# Substitutions in a Minibinder for a CUB Domain-Containing Protein

The target was a CUB domain-containing protein from Pristionchus entomophagus.

Target sequence: MEQSEKRPNLHLHRIFSPNFPLSIPNDQTCEYVIGTLEGTRARIKFPSYDCQSGTTLSLFDGLNGEEPFKTFTTNHPSPDRHYTATSNVLKIVFSANGTSAPIGTGWEADFTGI

Starting minibinder sequence: PRKIILDLGPDGEVIELDFPPKSPEEVRRAKERLEEALAREPRASDRDKENFRQIFDEAVARN

Co-folded model of the target and the binder:
């Protein structure tokens, strides 16, 4: 729905944390499952990341991984660093449970299949 | 809340499906939206479409 607009000269696609760029909704867990074409690996980077204490972002390789391969709490992803699944499925689990305001405006993520 | 995002490559569309967890009716509607989107994607092979269906089904089953 949100991506019904197609930009013929832009092949990267961007997703956003809930309510971005407004305040992150508190007491919420959101799951994003990214699937790319078979034979590719799902890759993501975070051009912006404004998430304070009480947030956790975890990256899982595939749907069946028991442990994330990357987790951000007080450490934040670097805007120029890519995080790559070994498969064409990457899952993001983002939780916000802040006890003090503000918890931030959230994140933007660019994804692609490589 | 859960989003499933399927990237059909540089020449294809991105299919984004939002649905609340644990609502069979909403899951059914999301599956219909998936099938409509796949039908509109002539560059995706039948195998690509089936792989995306499998991703959707597994993501839904994992509540």
């Amino acid at each position: 729905m949100e991506q019904s607009e197609k930009r013929p000269n832009l092949h990267l696609h961007r997703i956003f944390s809930p309510n971005f760029p407004l305040s992150i909704p508190n007491d919420q867990t959101c799951e994003y499952v990214i699937g790319t074409l078979e034979g590719t690996r799902a890759r993501i980077k975070f051009p912006s990341y404004d998430c304070q204490s009480g947030t956790t972002l975890s990256l899982f390789d595939g749907l069946n991984g028991e442990e994330p391969f990357k987790t951000f709490t007080t450490n934040h992803p670097s805007p120029d660093r890519h995080y790559t699944a070994t498969s064409n499925v990457l899952k993001i689990v983002f939780s916000a449970n802040g006890t003090s305001a503000p918890i931030g405006t959230g994140w933007e993520a660019d994804f692609t299949g490589i | 809340p859960r989003k499933i995002i399927l990237d059909l490559g540089p020449d294809g569309e991105v299919i984004e499906l939002d649905f609340p967890p644990k609502s069979p009716e909403e899951v059914r509607r999301a599956k219909e939206r998936l099938e409509e989107a796949l039908a509109r994607e002539p560059r995706a092979s039948d195998r690509d479409k089936e792989n995306f269906r499998q991703i959707f089904d597994e993501a839904v089953a994992r509540n």

All structures and effects on binding were computed rather than measured, and rested on a structure prediction model's assessment of the interface.

## The end of the second helix

The first variant changed R to M at position 62, in the binder's second helix, where arginine lay against target L63 and N64 and hydrogen-bonded to the latter. If tested, it was expected to come out about level with the starting design, which remained the baseline. Methionine kept only the L63 contact, suggesting that the bond to N64 contributed little.

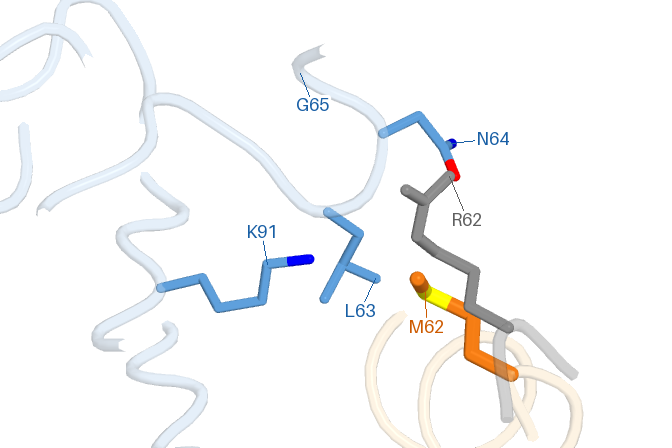
R to M at position 62, with the old side chain in gray, the new one in orange, and target L63, N64, G65 and K91 in blue. The close-ups each come from a single predicted structure, whose polar contacts are dashed; a bond that most other predictions lack is treated as absent in the text.

One turn earlier, A to G at position 59 removed a methyl group that rested on target L63. This was judged likely to be neutral for binding and was not kept. Glycine had no steady target contact, and gains and losses elsewhere may have balanced out.

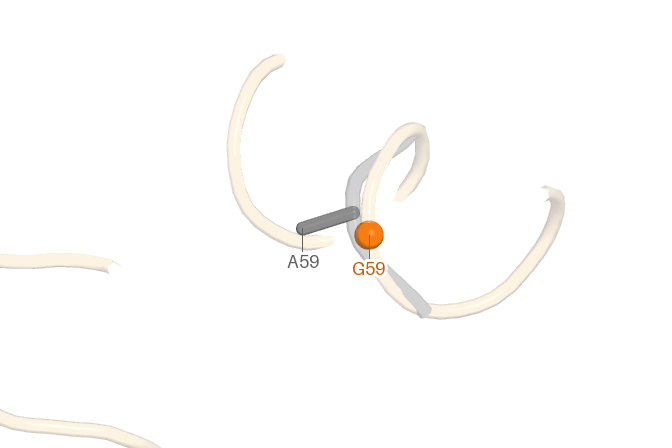
A to G at position 59, with the old binder laid onto the new pose and no target residue near enough to be drawn.

## The first strand and its following loop

The substitution of E to R at position 13 reversed the charge of a loop residue with no steady target contact. For this variant, the interface was predicted to bind better, and it became the baseline. Arginine had no steady partner either, although binder E58 replaced A59 against target L63. The contacts did not explain the gain.

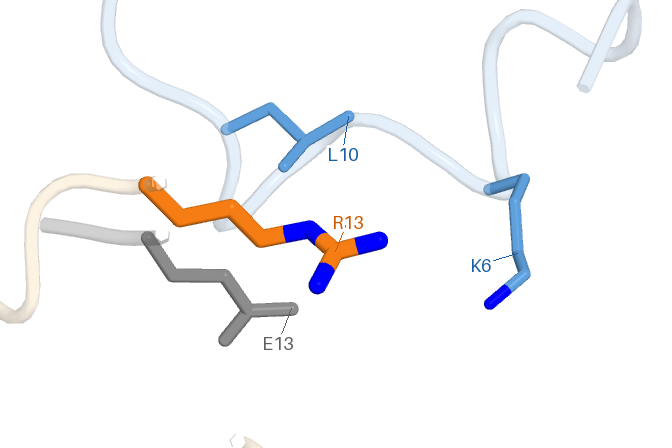
E to R at position 13, with target K6 and L10.

In the first strand, D to K at position 7 replaced an aspartate that hydrogen-bonded to target H13, touched T36 and F111, and paired its backbone with G35. With lysine swapped in, the design ended up a weaker binder in the prediction. The backbone pairing survived, but the H13 and T36 contacts vanished, and binder V14 left target F111. A long, positive side chain probably could not replace a short hydrogen-bond acceptor beside histidine.

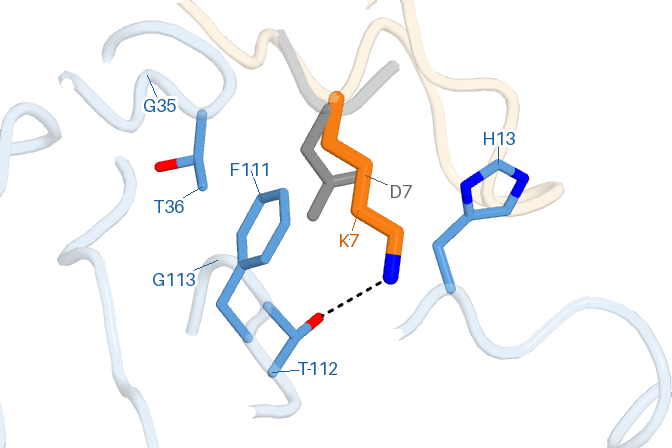
D to K at position 7, with target H13, G35, T36, F111, T112 and G113.

## The surface around target E31, V33 and L63

The next variant changed A to W at position 59, where alanine now only grazed target L63. It was expected to fall behind the baseline if tested. Tryptophan reached both V33 and L63 of the target, but its bulk may have disturbed the seating of the helix.

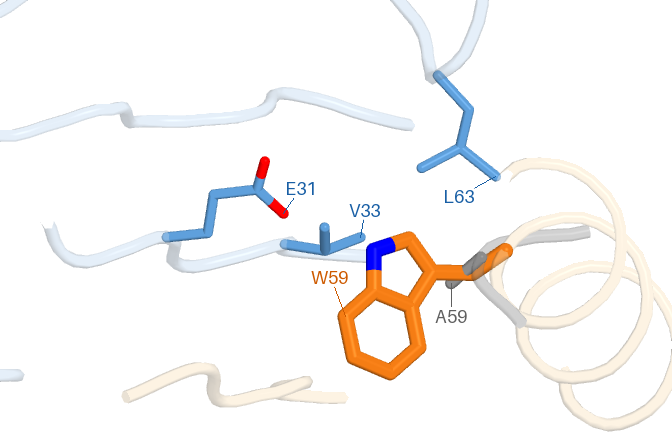
A to W at position 59, with target E31, V33 and L63.

A to L at position 59 offered an aliphatic replacement for the same lightly engaged alanine. Relative to the baseline, it was predicted to be detrimental to binding. Leucine also met target V33 and L63, so additional hydrophobic contact apparently did not repay the space required.

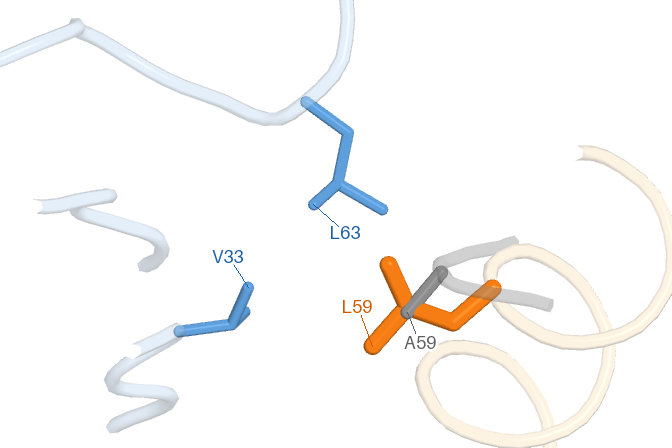
A to L at position 59, with target V33 and L63.

In the first strand, I to R at position 4 replaced an isoleucine that brushed target V33. The interface of this variant was modelled as binding far worse. Arginine formed a salt bridge with target E31, but the binder shifted, and its P1 lost both a backbone hydrogen bond to that glutamate and contact with target C30. The new charge pair probably came at the expense of strand pairing, which beta-branched isoleucine tends to support.

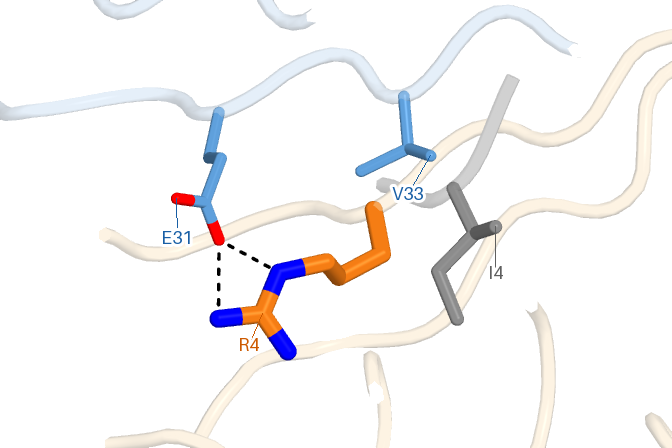
I to R at position 4, with target E31 and V33 and the old binder laid onto the new pose.

A to Q at position 59 put a polar side chain where alanine skimmed target L63. The swap left a binder predicted to be weaker than the baseline. Glutamine made only glancing contact with target V33 and L63, and binder R2 lost its salt bridge to target E31. Since polar and hydrophobic replacements had both fared worse, size seemed the common difficulty.

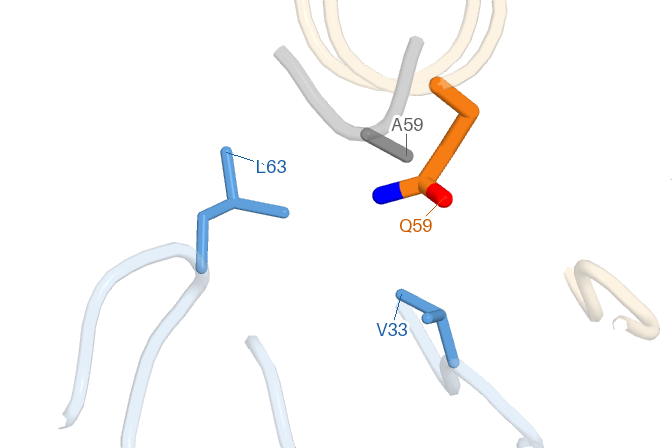
A to Q at position 59, with target V33 and L63.

R to M at position 2 removed the first-strand arginine that lay along target E31 and formed that salt bridge. If tested, this variant was expected to come out ahead, and it became the baseline. Methionine scarcely reached the glutamate, while binder A59 gained contact with target V33. The salt bridge thus appeared dispensable, as exposed charge pairs often are, and the helix may have settled more favorably.

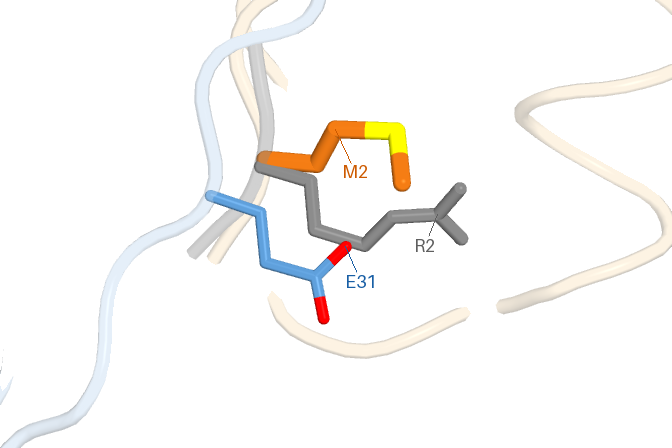
R to M at position 2, with target E31.

## The loops and helices

In the loop after the first strand, G to L at position 9 replaced a glycine in faint contact with target H11 and L37. The substitution was judged likely to harm binding. Leucine merely brushed target H13, and probably cost the loop some of glycine's conformational freedom for little return.

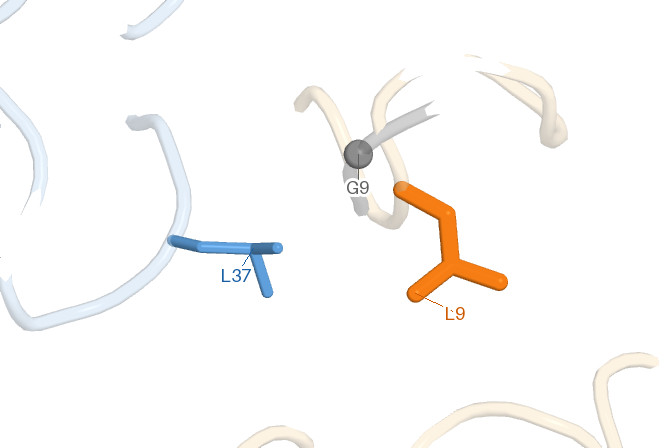
G to L at position 9, with target L37.

E to A at position 58 shortened a second-helix residue that lightly touched target L63. For this variant, the interface was computed to bind worse. Alanine kept the light contact, but binder R62 lost its hydrogen bond to target N64. That bond had seemed expendable earlier, so its loss was an incomplete explanation.

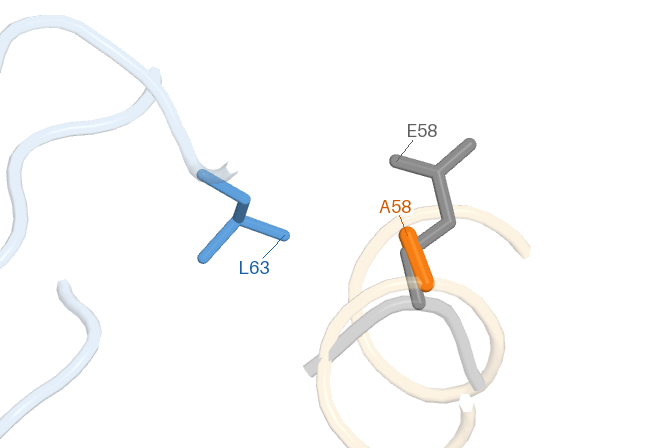
E to A at position 58, with target L63.

In the first helix, K to R at position 31 replaced a lysine with no steady target contact. With arginine in place, the design was predicted to bind much like the baseline, which stayed unchanged. The new residue preserved the charge and likewise found no partner on the target.

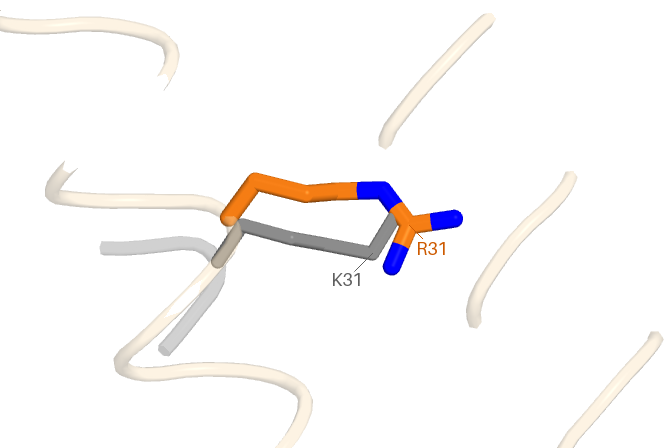
K to R at position 31, with no target residue close enough to be shown.

Another variant combined K to R at position 31 with A to L at position 44, a loop site that also lacked steady target contact. The pair was expected to finish ahead of the baseline in a test, and both were carried forward. Leucine grazed target L37, and binder A59 regained contact with target L63. Because the arginine alone had been neutral, leucine was the likelier cause, perhaps through a modest hydrophobic contact.

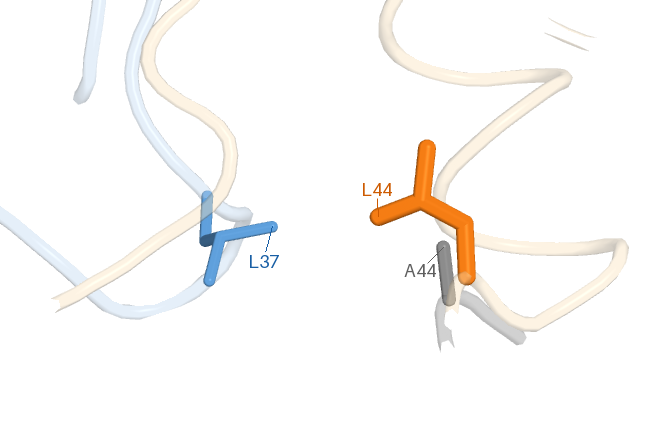
A to L at position 44, with target L37.

## The strand and helix contacts

Just beyond the first strand, L to I at position 8 altered a residue at the fringe of target L37. It was predicted to be neutral for binding and was not retained. Isoleucine kept that marginal contact. The backbone of binder G12 gained a hydrogen bond to target H13, possibly offsetting the withdrawal of binder D7 and V14 from target F111.

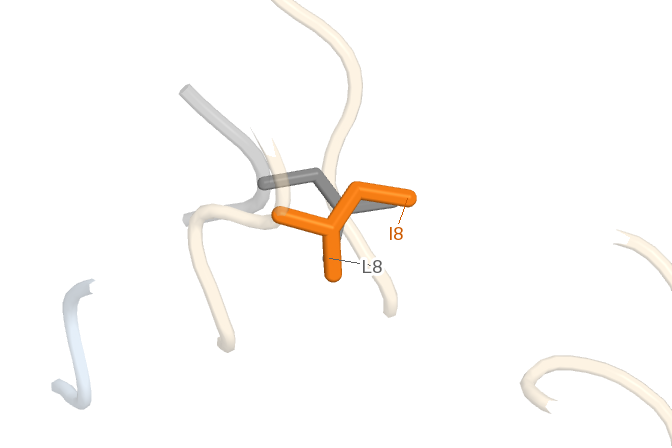
L to I at position 8, with no target residue within drawing distance.

D to E at position 7 was then paired with A to Q at position 59. The aspartate had engaged target H13, G35, T36 and F111, and the alanine target V33 and L63. The resulting interface was predicted to bind far worse. Glutamate left H13 and hydrogen-bonded to target T112 and the G113 backbone, while glutamine left L63 and bonded to the backbone of target G62. Glutamine alone had been unfavorable on an earlier baseline, so the loss could not be assigned to glutamate, although both replacements of binder D7 had given up H13.

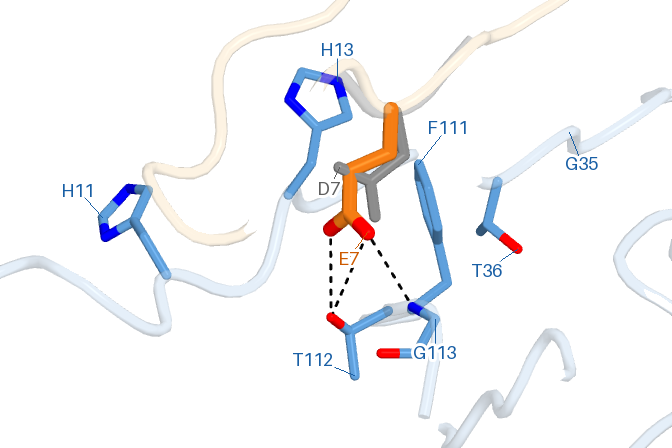
D to E at position 7, with target H11, H13, G35, T36, F111, T112 and G113.

In the second helix, I to L at position 55 replaced an isoleucine seated on target V89. After the swap, predicted binding was about the same, and isoleucine stayed. Leucine reached target V33 and L63 as well as V89, but binder A59 lost V33, suggesting that hydrophobic contact had mainly been redistributed.

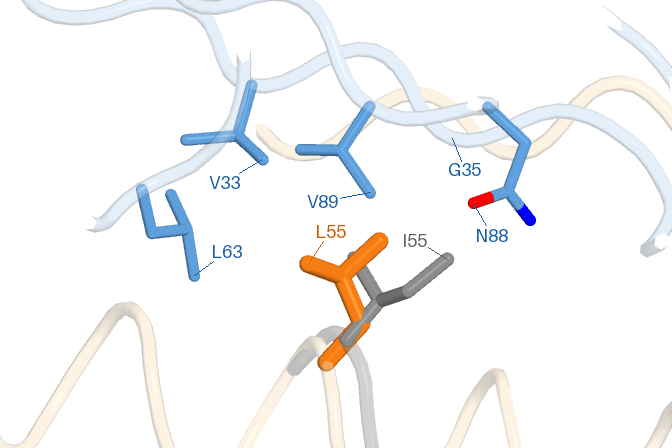
I to L at position 55, with target V33, G35, L63, N88 and V89.

## The margins near target H13, L37 and L63

G to W at position 12 replaced a loop glycine that skirted target N9, L12 and H13. If tested, the variant was expected to fall far behind the baseline. Tryptophan made no steady target contact. The turn may have needed glycine's flexibility, or lacked room for a ring facing the target.

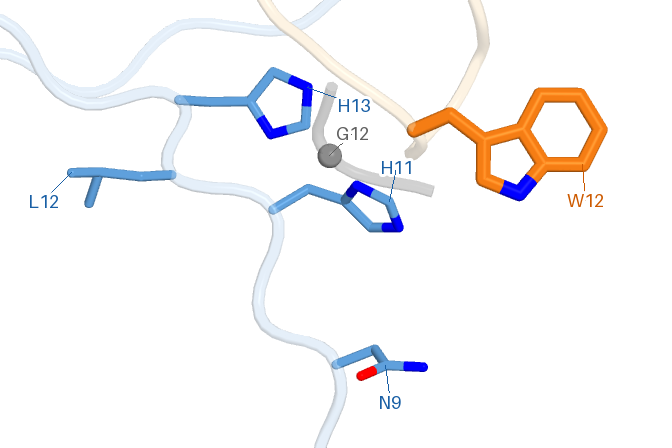
G to W at position 12, with target N9, H11, L12 and H13.

L to F at position 44 enlarged the loop residue that grazed target L37. This was judged likely to be strongly detrimental to binding. Phenylalanine sat more fully against L37, but binder V14, A59 and R62 lost close contact with target F111, L63 and N64, respectively. The rigid ring may have nudged the binder in a way that leucine did not.

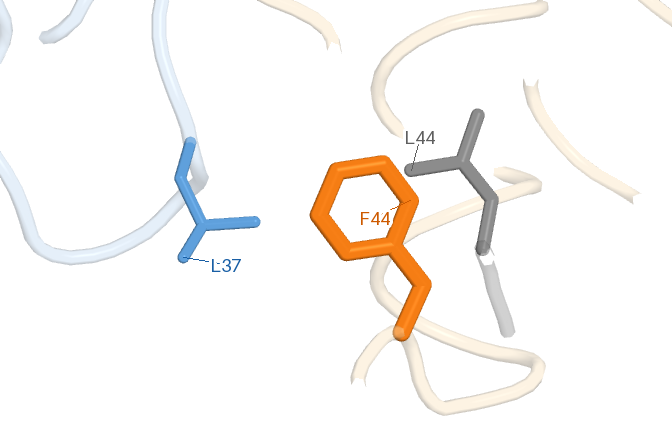
L to F at position 44, with target L37.

A to V at position 59 added two methyl groups to the alanine resting on target V33 and L63. With valine swapped in, the binder was modelled as weaker. Both contacts persisted, and binder M2 gained one with target E31. Valine's low helix propensity may have contributed, but crowding better fitted all the larger residues tried here.

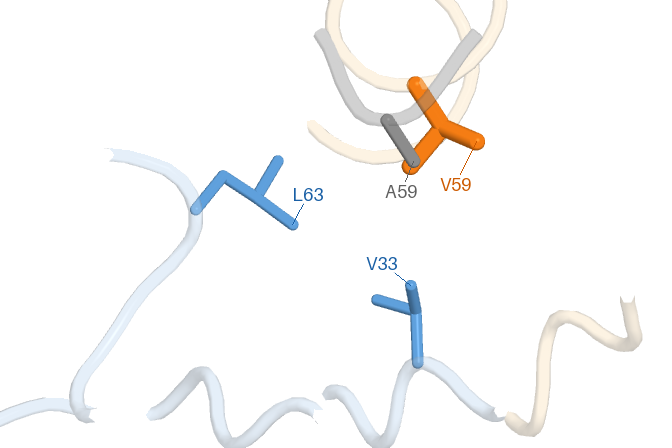
A to V at position 59, with target V33 and L63.

## The interface as a whole

The best design carried R to M at position 2, E to R at position 13, K to R at position 31 and A to L at position 44. It was predicted to bind far better than the starting design, and its interface was modelled with confidence.

Final sequence: PMKIILDLGPDGRVIELDFPPKSPEEVRRARERLEEALAREPRLSDRDKENFRQIFDEAVARN

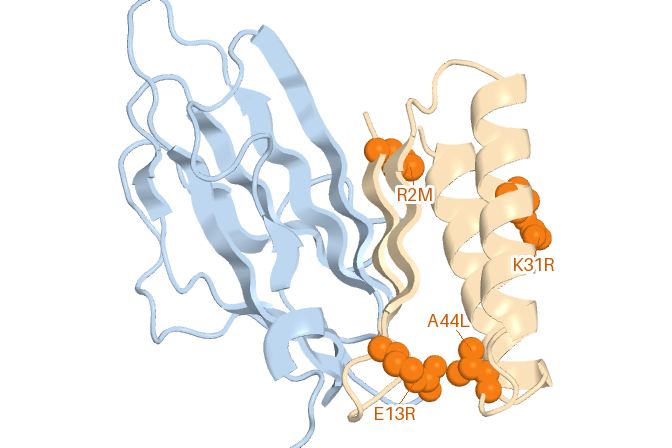
The whole final complex, with the target in pale blue, the binder in pale orange and the side chains that differ from the start as orange spheres.

The predictions favored a binder whose P1, K3, I5 and D7 paired their backbones with target E31, V33 and G35. Hydrophobic I5 and V14 of the binder covered target F111, and position 7 did best as a short aspartate bonded to target H13. Along the second helix, hydrophobic F52 and I55 met target L37 and V89, respectively, while positive R47 paired with target E38 and polar N51 with target N88. Of those four positions only 55 was varied, and it accepted leucine.

Around this core, the predictions favored a small residue at binder position 59, glycine at 9 and 12, isoleucine at 4 and glutamate at 58. They also preferred methionine at 2, arginine at 13 and a medium-sized aliphatic side chain at 44. They disfavored anything larger than alanine at 59, aromatic bulk at 12 or 44, a longer side chain at 7 and arginine at 4, even when these made new contacts with the target.